Q: The target is an AraC family transcriptional regulator from Rhodospirillales, possibly just one domain of it: MSIKAPKIVTRAGFSVGGIDVRTTNAAEMDLTTARIPGLWERFTYESLPGHIPGQTNPGVVLGLYSDFDSDADGPYTLMAGCEVSPESHMPAGLRTKTVPPAKYAVFTSDKGEIPTIIFDAWKEIWAMTPEQMGGERAYSGDFEVYDERTVDMSNAQIEIWISIKG

The starting design is a 76-residue minibinder: MFISEFSVLFILKPIIFNMLEEKEEPDEELERQFDELFDFFLDMYHKAKKGEATEEDKKKFEKALKRLVELVKKLR

Predicted starting complex, target first:
């Protein structure tokens, strides 16, 4: 599977409401130490989308990577959430993350099998030079977009937004 | 790999159920079949997380994944 050249988009600031966890890619390599699967379990089986007020894009779920200590190799926060209006107030137990205005390299995968297309997309993104990406990574908030394109695991598509400088 | 499958499976559930809610005619049998599959995926996650998944569990898991693909085709 290959990623096509990214589409370059400038986007205003926005807010995401949900639950989050602090982790590293190293911890995520082993199910016994991984924290992200348990976060998505909680998101789903506690029906959190039904408890997130003020959604501006219903039916769409975001995996938001933020608060990077350094780069992709260091600690970061992953939020399982939904885009919300900036005036929304999250109930107890949920958090809001504000993503600043930024330029993005936007990747849409070819159709393929999950989880392979997601893993391959990130692997290709991690290997890109700034020239291939369309800019240096900013690490100001990167996110995965999950919607109806993703539900057929045998023929799915994923959209990934990578913040870049400029 | 096994790690990324569970995360995605959990993400798919609310999206699938939103699609089911949007159908003009309720399909209670289809909803029950999805509920059963996602209950199985949750059980498998907890087994795998403890390092307790057997080869028989892995075979059942692969069959459940194929069943999910089949059921999703009915969401049209």
């Amino acid at each position: 599977m290959s990623i096509k050249a990214p589409k370059i988009v400038t986007r205003a600031g926005f807010s995401v409401g949900g639950i989050d966890v602090r982790t590293t890619n190293a911890a995520e390599m082993d199910l016994t130490t991984a924290r992200i699967p348990g976060l998505w379990e909680r998101f789903t089986y506690e029906s959190l989308p039904g408890h997130i007020p003020g959604q501006t894009n219903p039916g769409v779920v975001l995996g938001l990577y933020s608060d990077f200590d350094s780069d992709a190799d260091g600690p970061y926060t992953l939020m399982a959430g939904c885009e919300v209006s900036p005036e929304s107030h999250m109930p107890a137990g949920l958090r809001t993350k504000t993503v600043p205005p930024a330029k993005y390299a936007v990747f849409t995968s070819d159709k393929g099998e999950i989880p392979t297309i997601i893993f391959d997309a990130w692997k290709e993104i991690w290997a890109m030079t700034p020239e291939q990406m369309g800019g240096e990574r900013a690490y100001s908030g990167d996110f995965e977009v999950y919607d109806e394109r993703t539900v057929d695991m045998s023929n799915a598509q994923i959209e990934i937004w990578i913040s870049i400088k400029g | 790999m096994f790690i990324s499958e569970f995360s995605v499976l959990f993400i798919l559930k609310p999206i699938i159920f939103n699609m089911l809610e949007e159908k003009e005619e309720p399909d209670e049998e289809l909803e029950r079949q999805f509920d059963e599959l996602f209950d199985f995926f949750l059980d498998m996650y907890h087994k795998a997380k403890k390092g307790e998944a057997t080869e028989e569990d892995k075979k059942k898991f692969e069959k459940a994944l194929k069943r999910l693909v089949e059921l999703v085709k009915k969401l049209r």

Where do they meet?

A: The binder's first helix lies across target residues including Trp40, Thr44, Tyr45, Pro115, Tyr146, Val151 and Met153, while its second and third helices flank the site. All structures and binding effects here are computed, and no binder has been made or tested.

Q: Binder Met1, Ser7 and Leu9 touch target Phe119, Trp40 and Met153, respectively. Is M1Y+S7D+L9M a stronger or weaker binder than the parent sequence, the best design so far?

A: Far weaker, by prediction. Tyr1 reaches a different target patch around Trp122 and Arg137, and Met9 keeps Met153. Asp7 puts a charge against target Pro37 and Trp40, which may outweigh the new contacts.

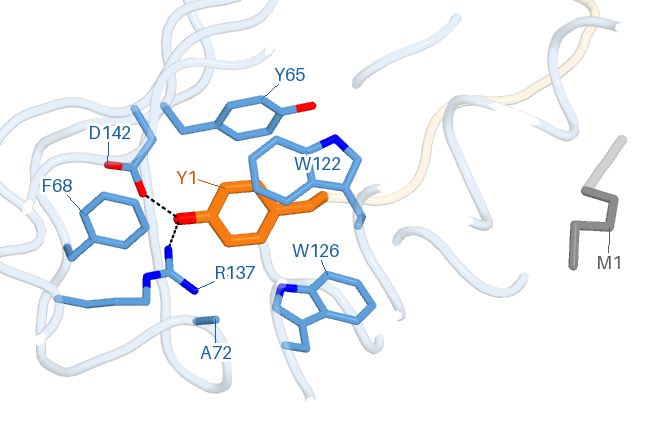
M1Y near target Trp122, Trp126 and Arg137, with the old binder overlaid on the new pose; old side chain gray, new orange, target blue. Only one of the repeated predictions is pictured each time, with dashes for its possible hydrogen bonds; a bond that most other predictions lack is treated as absent in the text.

Q: Binder Glu5 touches target Pro115, and Pro14 touches Thr44 and Pro49. Binder Phe10 meets target Trp40, Glu41 and Tyr45, with a backbone hydrogen bond to Thr44. How does E5M+F10L+P14T fare?

A: About equally in the predictions, so the parent sequence stays. Leu10 keeps the same partners, Met5 adds target Ile114 and Met153, and Thr14 hydrogen-bonds to Thr44. Losing Pro49 and a backbone bond from binder Phe38 to target Tyr45 may offset these gains.

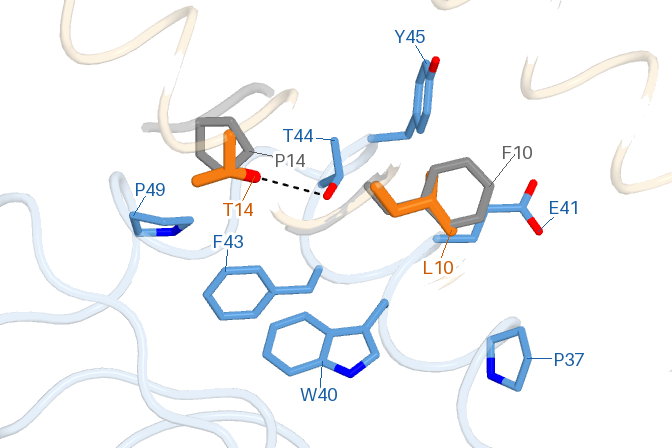
F10L and P14T beside target Trp40, Thr44, Tyr45 and Pro49.

Q: Binder Phe6 rests on target Leu31, Ile15 on Tyr146, Asp147 and Val151, and Leu42 on Glu41 and Tyr45. Should F6L+I15S+L42Y be avoided?

A: Yes, predicted binding drops sharply, and no reliable complex emerges. A small, polar serine probably cannot replace Ile15's hydrophobic packing, though the other edits may contribute.

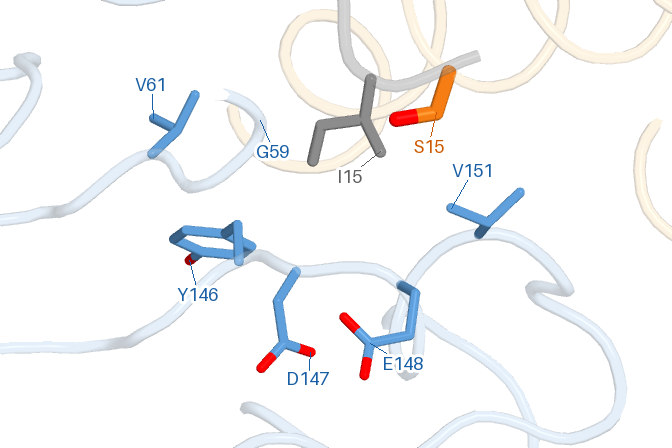
I15S with target Tyr146, Asp147 and Val151.

Q: I15V+A48G+K49E changes binder Ile15 again, along with Ala48 and Lys49, which graze target Leu31. Does it compromise binding?

A: Yes, severely in the model. Val15 keeps target Asp147 and Val151 but loses Tyr146, so even one missing carbon may matter. Gly48 and Glu49 remain peripheral, though glycine could also weaken its helix.

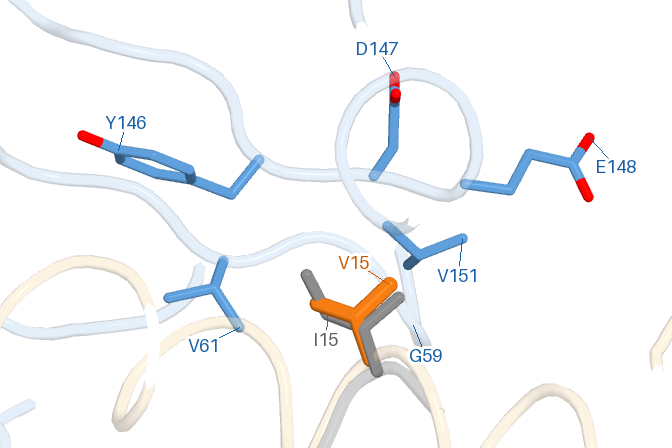
I15V with target Tyr146, Asp147 and Val151.

Q: Binder Ile11 sits against target Trp40 and Tyr146, while Asn18 brushes Gly59 and Ala48 brushes Leu31. Is I11R+N18L+A48I better, worse or the same?

A: It is predicted to be much worse, with no dependable placement. Burying a long, charged arginine between aromatic rings is the likeliest problem.

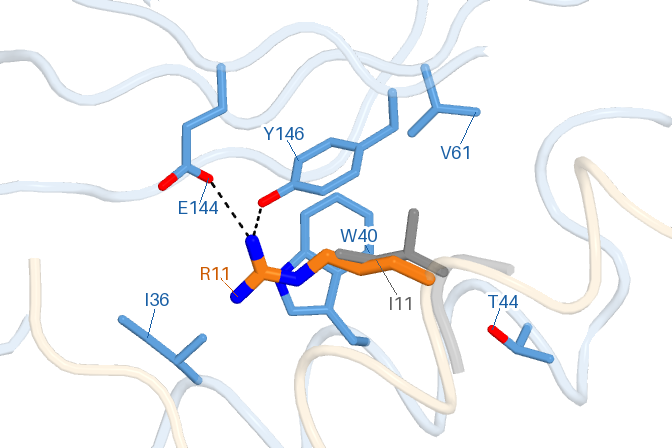
I11R near target Trp40 and Tyr146.

Q: Binder Phe2 has no lasting contact, Ile3 touches target Asp30, Leu31 and Pro37, and Glu5 touches Pro115. Does F2L+I3A+E5L push affinity up or down?

A: Up, by prediction, and this variant becomes the parent sequence. Neither Leu2 nor Ala3 holds a steady contact, while Leu5 keeps target Pro115. Leucine plausibly suits that nonpolar ring better than glutamate does.

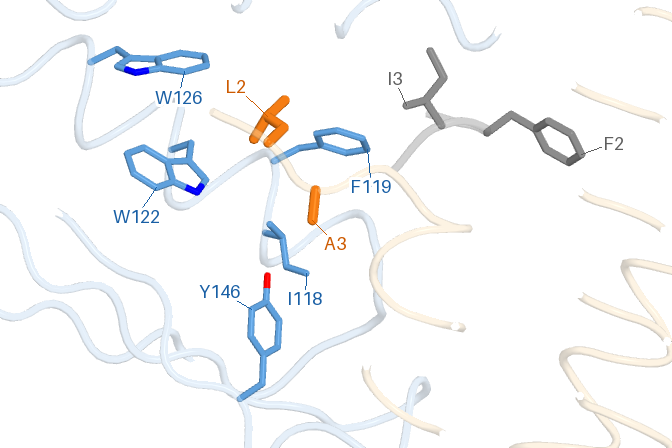
I3A and F2L with target Phe119, Trp122 and Trp126, the old binder overlaid on the new pose.

Q: L2F+A3I+L65K restores the binder's original residues at two loosely engaged positions and replaces Leu65, which touches target Met153. Stronger or weaker?

A: Neither; predicted binding is equivalent, and the parent sequence stays. Phe2 and Ile3 find no steady partner, and Lys65 only skims target Met153. This hints that Leu5 supplied the earlier gain, although L65K clouds the comparison.

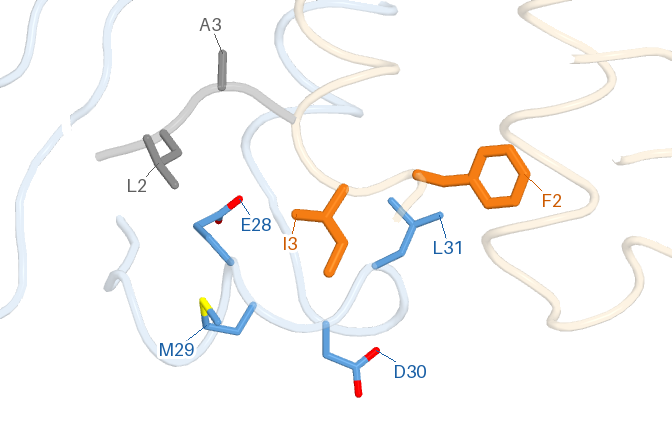
A3I and L2F near target Asp30 and Leu31, the old binder overlaid on the new pose.

Q: Binder Leu5 meets target Pro115, Ile11 meets Trp40 and Tyr146, and Ile16 meets Val151. How does L5I+I11F+I16Q fare?

A: Far worse in the predictions, which cannot place it convincingly. Phenylalanine may be too bulky for Ile11's space, and glutamine makes a hydrophobic contact polar.

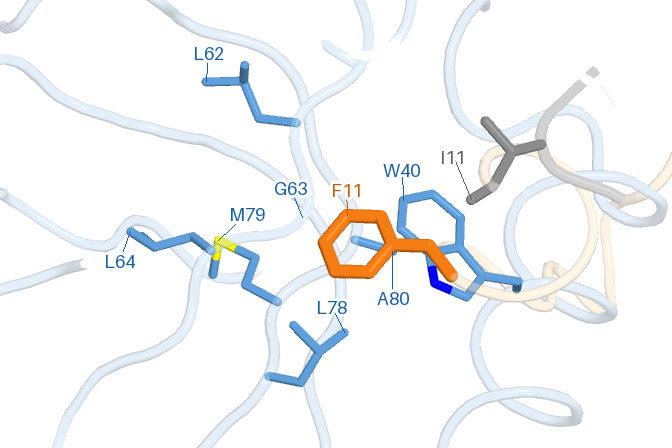
I11F near target Trp40, Leu62 and Leu64, the variant overlaid on the earlier design's pose.

Q: Binder Phe10 and Leu42 both touch target Glu41 and Tyr45, and Val69 touches Ser154. Should F10W+L42I+V69Y be avoided?

A: Yes, computed binding falls steeply. Trp10 adds a hydrogen bond to target Pro37's backbone, Ile42 keeps its partners, and Tyr69 reaches Met153 as binder Leu65 loses it. Larger rings may crowd the interface, but the contacts do not clearly explain the drop.

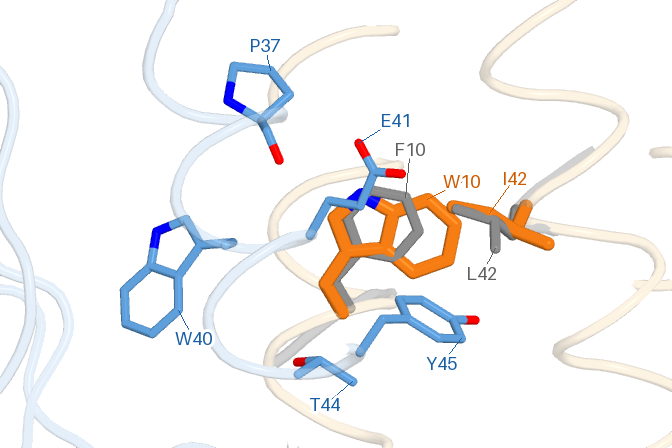
F10W and L42I beside target Pro37, Trp40, Glu41 and Tyr45.

Q: F10Y+I11V+L65V alters binder Phe10 and Ile11, both against target Trp40, and Leu65, against Met153. Does it compromise binding?

A: Yes, the predicted loss is large. Tyr10 adds target Pro37, Val11 adds Val61, and Val65 keeps Met153. However, binder Lys13 loses target Tyr45, and binder Tyr45 loses its hydrogen bond to target Gly38's backbone, suggesting a disturbed fit.

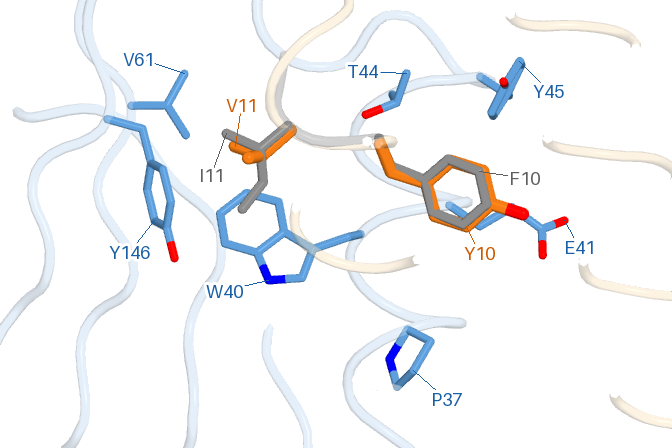
F10Y and I11V among target Pro37, Trp40, Val61 and Tyr146.

Q: Binder Leu2 and Lys58 lack steady contacts, and Lys49 grazes target Leu31 and Thr32. Is L2F+K49R+K58I better, worse or the same?

A: Worse, as modelled. Arg49 hydrogen-bonds to the backbone of target Leu31 and Ala34, Phe2 brushes Leu31, and Ile58 stays unengaged. These contacts do not account for the decline.

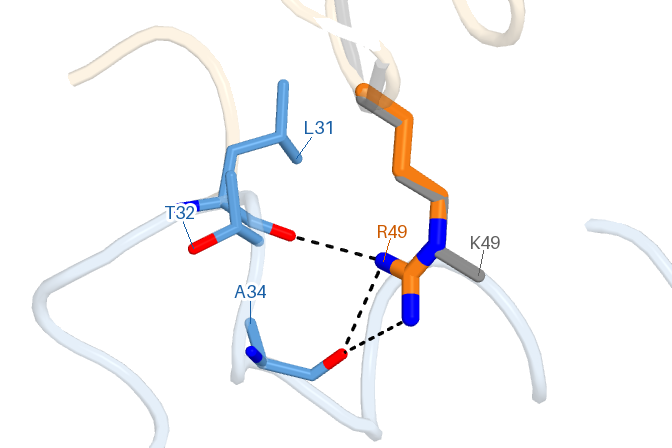
K49R beside target Leu31, Thr32 and Ala34.

Q: In this parent sequence, binder Met1 and Leu2 have no steady partners, and Val69 touches target Ser154. Does M1R+L2K+V69A push affinity up or down?

A: Down, by prediction. Arg1 reaches target Tyr65, Tyr76 and Trp122, and Lys2 reaches Trp126, but Arg1 lies near the like-charged Arg137. Ala69 makes only glancing contact, and binder Leu65 and Leu68 lose target Met153. Repulsion and looser packing could both contribute.

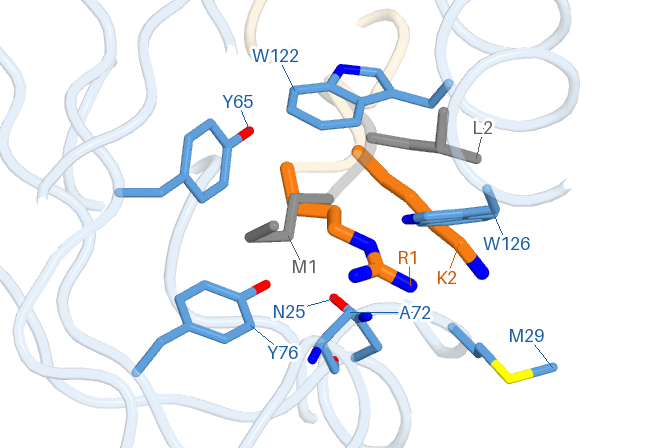
M1R and L2K near target Tyr65, Tyr76, Trp122 and Trp126.

Q: M1K+I15N+Y45V replaces the binder's free Met1, its Ile15 against target Tyr146 and Val151, and its Tyr45, which touches target Leu31, Pro37 and Glu41 and hydrogen-bonds to Gly38. Stronger or weaker?

A: Much weaker in the model, with no trustworthy arrangement. Asparagine makes position 15 polar, and valine lacks tyrosine's reach and hydroxyl; either could be responsible.

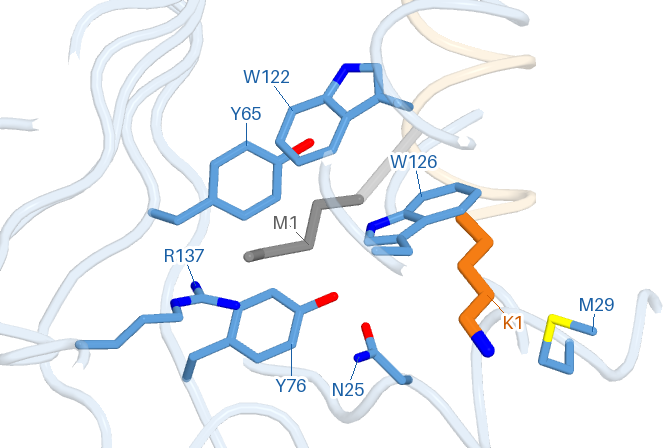
M1K near target Tyr65, Trp122 and Arg137.

Q: Binder Phe10 lies against target Trp40, and Ile15 and Ile16 share Val151. How does F10L+I15W+I16D fare?

A: Far worse by prediction, without a credible docked structure. F10L appeared in a neutral variant, so suspicion falls on the bulky Trp15 and on Asp16, a charge beside hydrophobic target Val151.

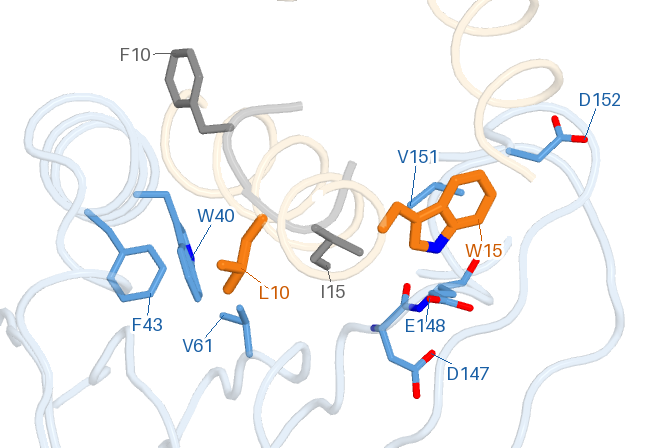
F10L and I15W near target Trp40, Asp147 and Val151, the variant overlaid on the earlier design's pose.

Q: Binder Ser4 has no steady contact, Lys13 touches target Thr44 and Tyr45, and Leu42 touches Glu41 and Tyr45. Should S4L+K13R+L42P be avoided?

A: No, it boosts predicted binding and becomes the parent sequence. Leu4 settles against target Pro115, Ile118 and Phe119, Arg13 keeps its partners, and Pro42 retains Tyr45. Binder Met1 also gains target Thr116 and Asn18 gains Gly59, while Leu68 loses Met153. Covering the hydrophobic patch with Leu4 is a plausible explanation, though no variant isolates it.

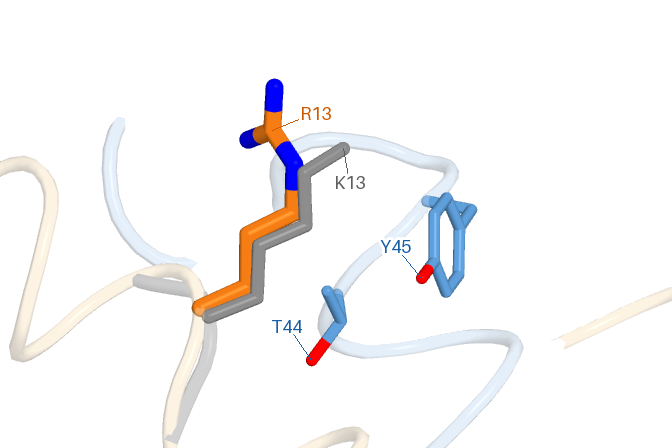
K13R beside target Thr44 and Tyr45.

Q: Binder Leu4 occupies that patch, Phe6 touches target Leu31, and Leu9 touches Met153. Does L4I+F6Y+L9F compromise binding?

A: Yes, in the predictions. Ile4 and Tyr6 keep their partners, but Phe9 loses target Met153 and binder Ala3 loses Leu31. The ring at position 9 may fit less well than leucine.

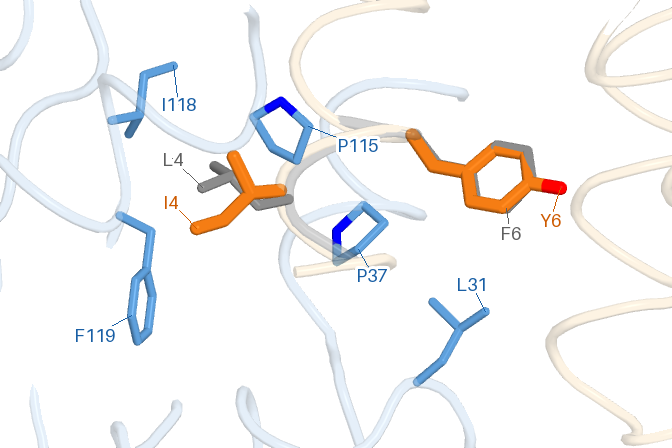
L4I and F6Y with target Leu31, Pro115, Ile118 and Phe119.

Q: Which design is best overall?

A: The one carrying F2L+I3A+E5L and S4L+K13R+L42P, with a confidently modelled interface and better predicted binding than the start: MLALLFSVLFILRPIIFNMLEEKEEPDEELERQFDELFDFFPDMYHKAKKGEATEEDKKKFEKALKRLVELVKKLR

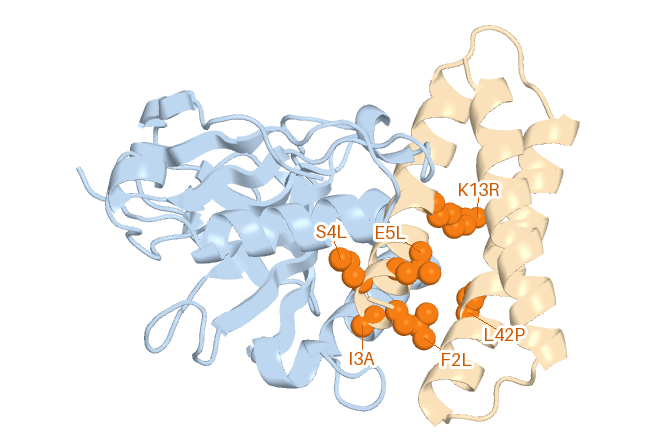
The final complex, target pale blue and binder pale orange, with side chains that differ from the start as orange spheres.

Q: What does this target want from a binder?

A: The predictions favor a closely fitted hydrophobic face on the first helix, though every inference comes from combined edits. They favor binder Ile11 against target Trp40 and Tyr146, and Ile15 against Tyr146 and Val151: every variant changing either fares far worse. Position 10 suits phenylalanine, or perhaps leucine, against target Trp40 and Tyr45.

Around that core, they favor binder Leu4 and Leu5 on the target's Pro115 patch, and aliphatic residues at 9, 12 and 16 along target Val151 and Met153. Support comes from binder Tyr45, hydrogen-bonded to target Gly38, and Val69 beside target Ser154. Binder positions 2 and 3 appear tolerant.

The predictions argue against polar or charged residues at 11, 15 and 16, resizing 11 or 15, and larger rings at 10. Extra hydrogen bonds alone are a poor guide, since several variants gain them and still lose predicted affinity.